Client: How does a nanobody grip a helical surface where aromatic rings lie among charged side chains? The rings invite greasy partners, but covering a charge costs it its water. My target is an ATP-binding protein from Sphingomonas, possibly just one domain of it.

Target sequence: MTLIVVHGAESTGKTTLGRELASAHGGLFLPEFGRTWCEIFGTDCTAEDLVEIGQYQQRNIEEALADRPFVISDTDSLMTAAWAEMMLGAVPPELLGARKADLYLHCAIDVPFVDDGLRIFGNPVERQRFDSIARQVLEEAGVRVLEVSGNWDHRLAIASAAVEELLSAAKA

Starting nanobody: QVQLQESGGGLVQAGGSLRLSCAVSGIDFDEASMYWYRQAPGKQRELVAIIFRSGRKGYADSAKGRFTISRDNTKNTVYLQMDNLKPEDTAVYYCNALYDNEFYWGQGTQVTVSS

Structure prediction before any mutation:
């Protein structure tokens, strides 16, 4: 079973990258439950909201891995932990104990922010701070991370190569 | 053994109403978050409504103003009142629980809205 997570701040193209990689390599793409949540309740989340978001996402990941050999998830509970640190200044421990992915693709903020009414932290200082928190959460979890930056073709090429390497290693 | 059993579906004319029920056994219902999903033929399953253990509610845009989720903890039952039904509401409706980090799903109940 192989799990890859796309991770990063808003407007970094992480969702598009995750969909393209899943399509190109025969994986299942899991959308971000936190996006669905915000469409219903808005972006002003309590700690209890973030725990629900994170737990729902992790349950989706576990069920997908039980059914499919290769899954790319649009975030996991570690991204929810970054939201919790940014919004609340504390991370509920429930967000940290779940299964970790085999690879995290951290999508850089070197692309323009696009405001769709549900995305926050678009101010350059806030966006940079959120990106730093997202990196720190991955570092503290001790997971394998690949930085994804540059134009679309470069990001897709680097990420695809890493996916191919990971899938080849899983067959050994 | 956990069981979620939906009921209350059927055929209804556009503009009509239905009330769906989902009876839950085998978990501590008071501690469960309850969800209604639906799946139309050839489409992905989509979230319709959520109700937390606290009674806080939320609705997808397609349901706002027409559907009401509620729960009765004395009967271990969650409800979806659907008013002003439209043909595009035609789907199988599923009850879903998130409890103790596990999903539990019902088998679904068919709702068909005729023009």
């Amino acid at each position: 079973m192989t799990l890859i997570v796309v991770h990063g701040a808003e407007s970094t193209g992480k969702t598009t990258l995750g969909r393209e990689l899943a399509s190109a390599h025969g994986g299942l793409f899991l959308p971000e439950f936190g996006r669905t949540w915000c469409e219903i309740f808005g972006t002003d989340c309590t700690a209890e909201d973030l725990v629900e978001i994170g737990q729902y996402q992790q349950r989706n990941i576990e069920e997908a891995l039980a059914d499919r050999p290769f899954v790319i998830s649009d975030t996991d509970s570690l991204m929810t932990a970054a939201w919790a640190e940014m919004m609340l200044g504390a991370v509920p421990p429930e967000l940290l104990g779940a299964r970790k992915a085999d690879l995290y693709l951290h999508c850089a903020i070197d692309v323009p922010f696009v405001d769709d009414g549900l995305r926050i932290f678009g101010n350059p200082v806030e966006r940079q701070r959120f990106d730093s928190i997202a990196r720190q959460v991955l570092e503290e979890a001790g997971v394998r991370v690949l930085e994804v930056s540059g134009n679309w073709d470069h990001r897709l090429a680097i990420a695809s190569a890493a996916v191919e390497e990971l899938l080849s290693a899983a067959k050994a | 053994q956990v069981q979620l059993q939906e009921s209350g579906g059927g055929l209804v004319q556009a503009g009509g109403s239905l009330r769906l029920s989902c009876a839950v056994s085998g978990i501590d219902f008071d501690e469960a978050s309850m969800y209604w999903y639906r799946q139309a033929p050839g489409k992905q399953r989509e979230l319709v409504a959520i109700i937390f253990r606290s009674g806080r509610k939320g609705y997808a845009d397609s349901a706002k103003g027409r559907f009401t989720i509620s729960r009765d903890n004395t009967k271990n039952t969650v409800y979806l009142q659907m008013d002003n039904l439209k043909p595009e509401d035609t789907a199988v409706y599923y009850c879903n629980a998130l409890y103790d980090n596990e999903f539990y799903w019902g088998q679904g109940t068919q709702v068909t809205v005729s023009s």

Consultant: It has to offer nonpolar cover and polar partners side by side. Here the target presents W37, I40, F41 and Y56 alongside acidic E48, D49, E52 and E63 and basic R59. Every structure and outcome we discuss is computed, with no experiment behind it. Numbering runs sequentially along each chain, with no antibody scheme. Mutations are always in the binder, and each round is compared with the baseline, the best design so far.

Client: What does L98M in CDR3 do?

Consultant: It is predicted to strengthen binding greatly and becomes the baseline. Leucine rests against target Y56, while methionine also reaches target Q55 and R59. Its longer, unbranched side chain probably follows the helix surface better, lying along the nonpolar stems of those polar residues.

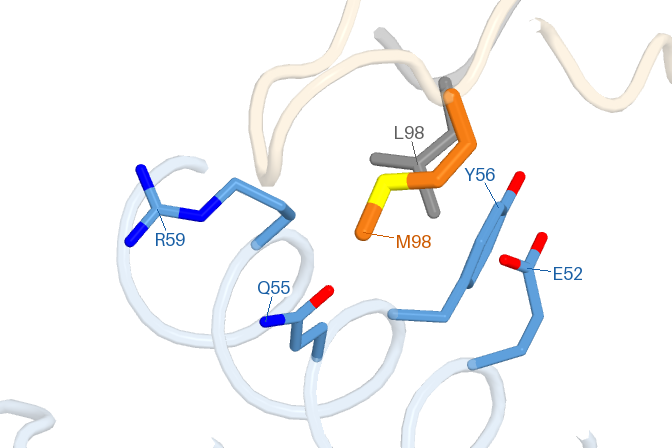
L98M beside target E52, Q55, Y56 and R59, with the old side chain gray, the new one orange and target residues blue. Only one of the repeated predictions is pictured each time, with dashes for its possible hydrogen bonds; the text counts only contacts that most of the models share.

Client: With M98 in place, how does K57R in CDR2 fare?

Consultant: The calculation strongly disfavors it, so K57 stays. Either side chain only grazes target F41. Elsewhere, binder M98 gains packing on target E52, and binder N101 a hydrogen bond to target Q55. These contacts do not explain the setback.

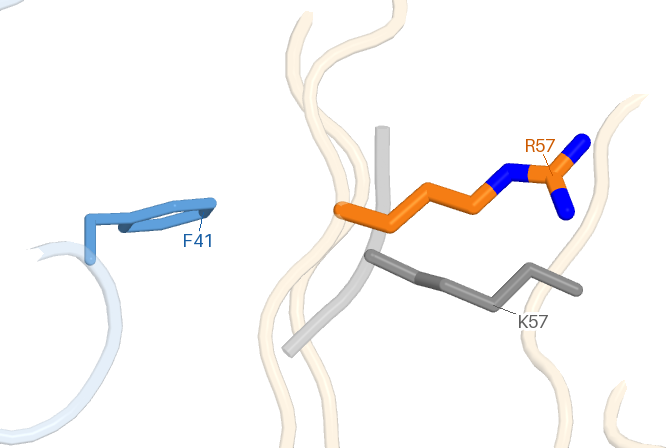
K57R with target F41.

Client: And S33T in CDR1?

Consultant: The model makes that much less likely to bind, and we keep serine. S33 hydrogen-bonds to target E52; threonine retains the bond and also presses against that glutamate. I infer that extra bulk is unwelcome so near the carboxylate, even with the hydroxyl preserved.

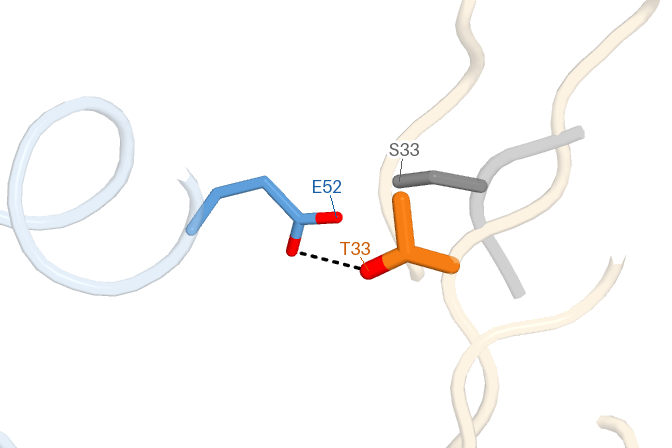
S33T with target E52.

Client: What about Y35F, also in CDR1?

Consultant: It is predicted to destabilize the complex severely, so it is dropped. Y35 hydrogen-bonds to target E52 and packs against target Y56. With phenylalanine, the model finds no reliable binding arrangement. Since only the hydroxyl is removed, its bond to the glutamate looks important.

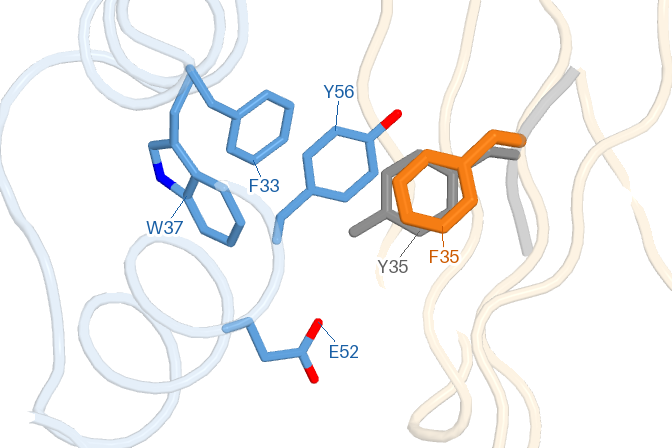
Y35F among target F33, W37, E52 and Y56.

Client: How does I50H in CDR2 turn out?

Consultant: Predicted binding is far weaker, and the baseline stands. Isoleucine lies against target F41, whereas the histidine variant cannot be placed with confidence. A flat, polar ring may be a poor substitute for an aliphatic side chain on this greasy patch.

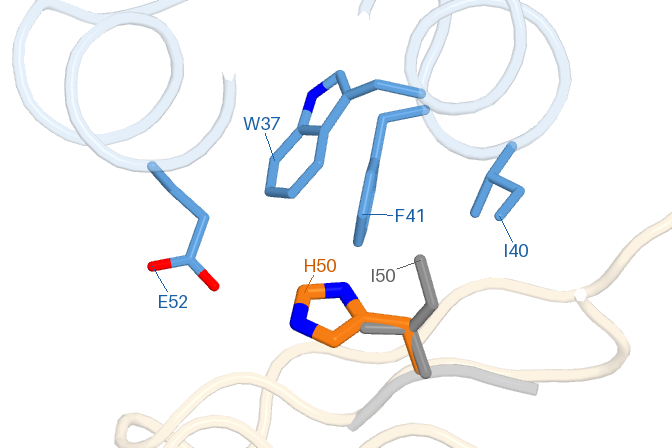
I50H near target W37, I40, F41 and E52.

Client: What happens with Y35W?

Consultant: This is heavily disfavored by the calculation, leaving tyrosine in place. No dependable pose emerges to compare with tyrosine's hold on target E52 and Y56. Tryptophan is aromatic and can donate a hydrogen bond, but it is wider and its donor sits elsewhere, so it presumably cannot do both jobs here.

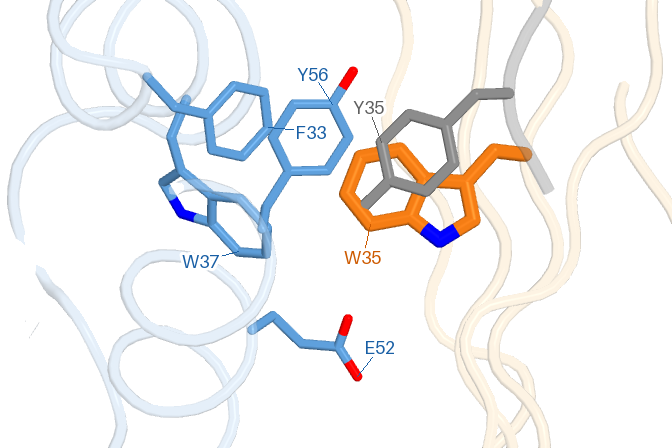
Y35W with target F33, W37, E52 and Y56.

Client: And R56L, in the binder's CDR2?

Consultant: A large weakening of binding is predicted, so arginine stays. Binder R56 packs on target F41 and forms a salt bridge with target D49. Leucine keeps the packing but has no charge to offer the aspartate, which is the likely cost.

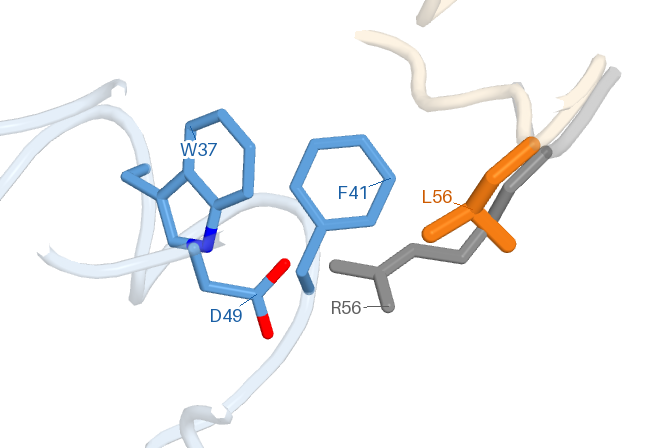
R56L near target W37, F41 and D49.

Client: What does F103L do in CDR3?

Consultant: It is predicted to stabilize the complex, and it joins M98 in the baseline. Phenylalanine spreads over target Y56, R59, N60 and E63, while leucine touches just Y56 and R59. Perhaps it keeps the useful packing without holding a ring against the polar N60 and E63. A broader footprint need not be a better one.

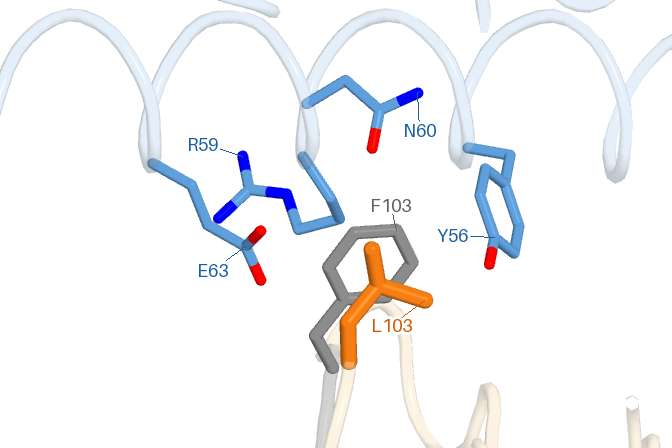
F103L beside target Y56, R59, N60 and E63.

Client: On that baseline, how does S33R fare?

Consultant: By the model it is far less likely to bind, and it is set aside. Serine's hydrogen bond to target E52 gives way to a salt bridge and packing with the same residue. However, binder R53 loses its salt bridge to target E48, and binder M98 comes off target Y56. As with threonine, size seems the trouble, and here the larger residue appears to unsettle other contacts.

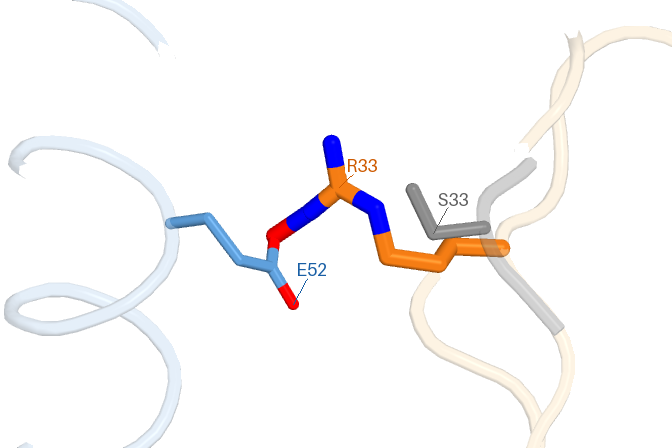
S33R with target E52.

Client: What about K57Y?

Consultant: Predicted binding is essentially unchanged, so the baseline keeps lysine. Tyrosine likewise only brushes target F41, though binder I50 picks up target I40. The positive charge seems dispensable here, and bulk alone cannot explain the arginine result.

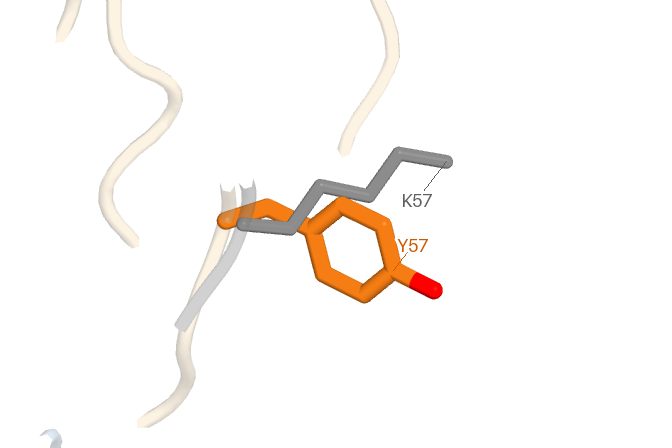
K57Y, with no target residue close enough to be drawn.

Client: And R56I?

Consultant: The calculation disfavors it, and R56 remains. The salt bridge to target D49 disappears, and isoleucine scarcely reaches target F41. Both aliphatic replacements give up that charge pair and fall behind, which suggests that it matters.

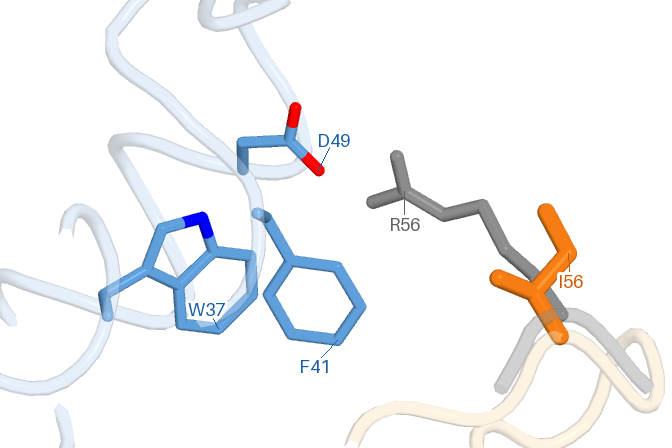
R56I near target W37, F41 and D49.

Client: How does Y35M come out?

Consultant: It is predicted to destabilize the complex greatly and is not carried forward. Tyrosine bridges target E52 and Y56, while methionine, with neither ring nor hydroxyl, leaves the pose uncertain. Taken with phenylalanine and tryptophan, this points to a need for tyrosine's particular shape and donor.

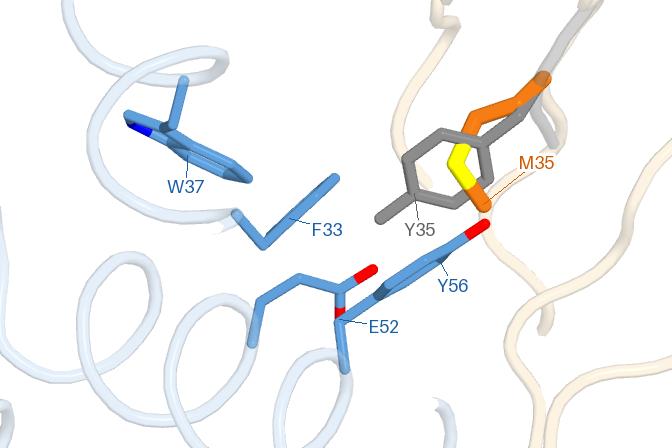
Y35M laid onto the earlier design's pose, with target F33, W37, E52 and Y56.

Client: What does G58D in CDR2 do?

Consultant: That makes binding much less likely in the model, so glycine stays. G58 barely meets target I40 and F41, but aspartate packs on F41 and the interface shifts. Binder Y35 gains packing on target E52, binder I50 gains target W37, and binder L47 trades target T36 for F41. Binder F52 loses target F41, and the salt bridge from binder R53 to target E48 breaks. Adding a side chain, particularly a charged one against a ring, plausibly forces a poorer fit.

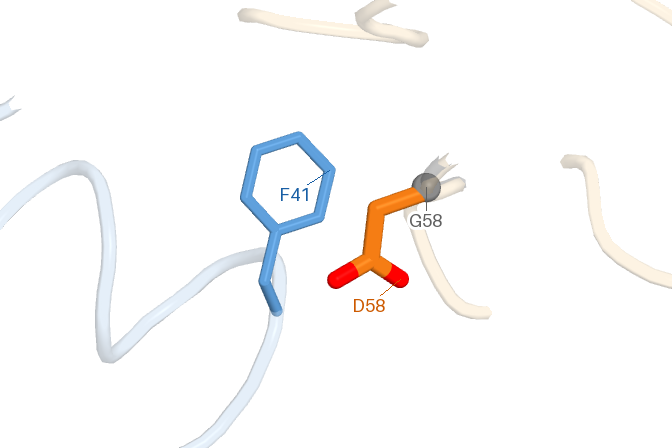
G58D with target F41, the old binder laid onto the new pose.

Client: And I50F?

Consultant: It is predicted to weaken binding sharply, and isoleucine is retained. Phenylalanine extends the contact from target F41 to W37 as well. Yet binder F52 moves off target F41 and gains target E48, while binder R53 loses its salt bridge to E48. The ring seems to crowd its neighbors, so being hydrophobic is not enough.

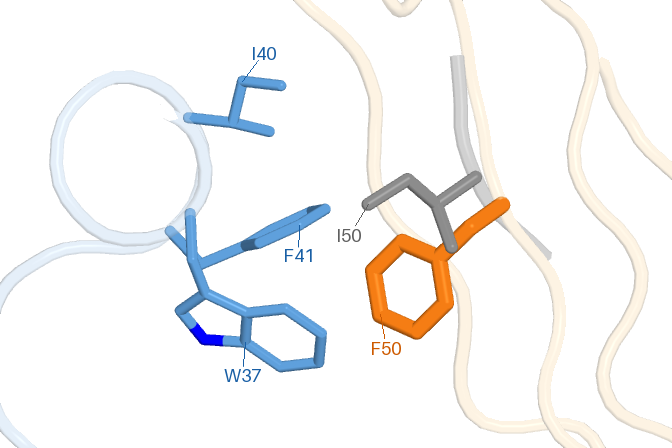
I50F against target W37, I40 and F41.

Client: What happens with E102R in CDR3?

Consultant: The calculation is about indifferent, and the baseline keeps glutamate. E102 forms a salt bridge with target R59, whereas arginine hardly touches it. That pair apparently contributes little, perhaps because water competes for it and a flexible arginine can turn away from a like charge.

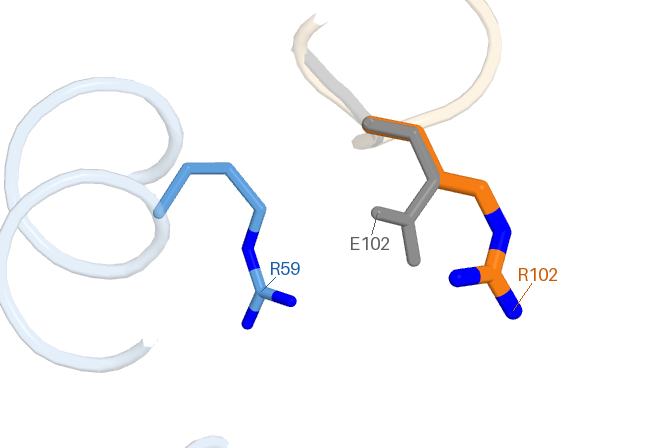
E102R with target R59.

Client: What about G58T?

Consultant: Strong destabilization of the complex is predicted, so it is discarded. Glycine sits at the fringe of target I40 and F41, and threonine yields no trustworthy pose. Because threonine is neutral, charge cannot be the whole story at this position. Lack of room, or a backbone shape that suits glycine, would fit both replacements.

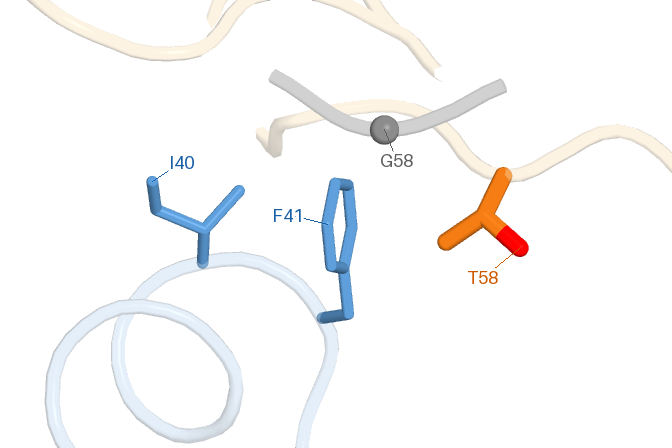
G58T near target I40 and F41.

Client: How does F52L in CDR2 fare?

Consultant: It is favored by the calculation and enters the baseline. Leucine packs on target W37 and F41 just as phenylalanine does, and binder I50 gains contact with target I40. The smaller side chain may let the loop settle more snugly onto the hydrophobic patch.

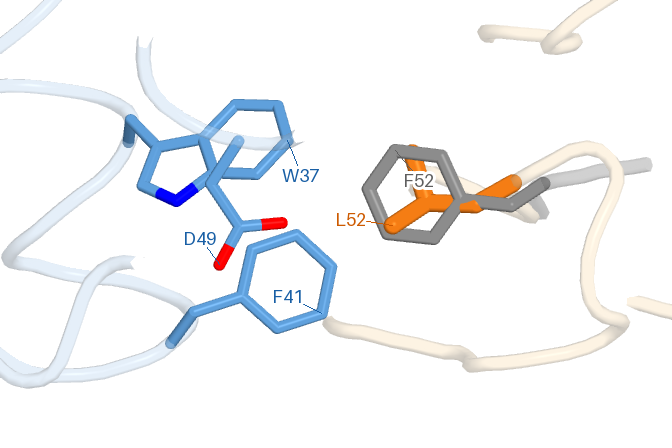
F52L near target W37, F41 and D49.

Client: Which design is best overall?

Consultant: The one carrying L98M+F103L+F52L. It is predicted to bind far more strongly than the start, and its interface is modelled with confidence.

Final nanobody: QVQLQESGGGLVQAGGSLRLSCAVSGIDFDEASMYWYRQAPGKQRELVAIILRSGRKGYADSAKGRFTISRDNTKNTVYLQMDNLKPEDTAVYYCNAMYDNELYWGQGTQVTVSS

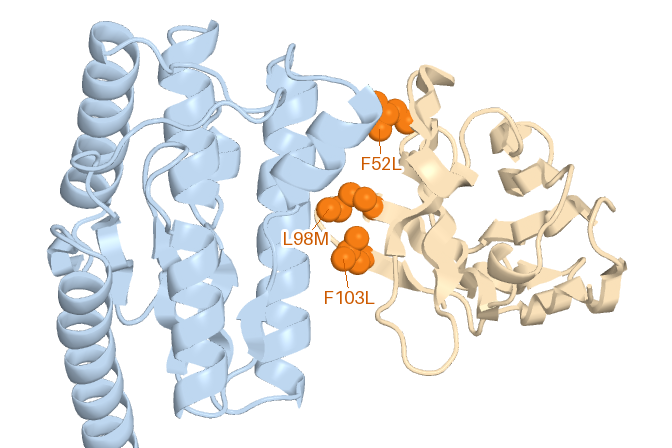
The whole final complex, with the target pale blue, the binder pale orange and the side chains that differ from the start as orange spheres.

Client: So what does this target want from a binder?

Consultant: The predictions favor precise polar partners surrounded by aliphatic packing. For target E52, they favor a small serine at binder 33 and tyrosine at 35. Target Y56 is met by that tyrosine, by methionine at binder 98 and leucine at 103, and by hydrogen bonds from binder Y37 and N96, which are untested. The target's W37, I40 and F41 patch suits isoleucine at binder 50 and leucine at 52, with glycine nearby at 58.

Arginine is favored at binder 56 to pair with target D49. The salt bridge from binder R53 to target E48 may also matter, though no mutation isolates it, while the charge at binder 102 looks optional. The calculations argue against enlarging binder 33 or 58, replacing Y35, putting a ring at 50, removing the charge at 56, or placing arginine at 57. Throughout, they favor a side chain that fits its space over one that simply touches more of the target.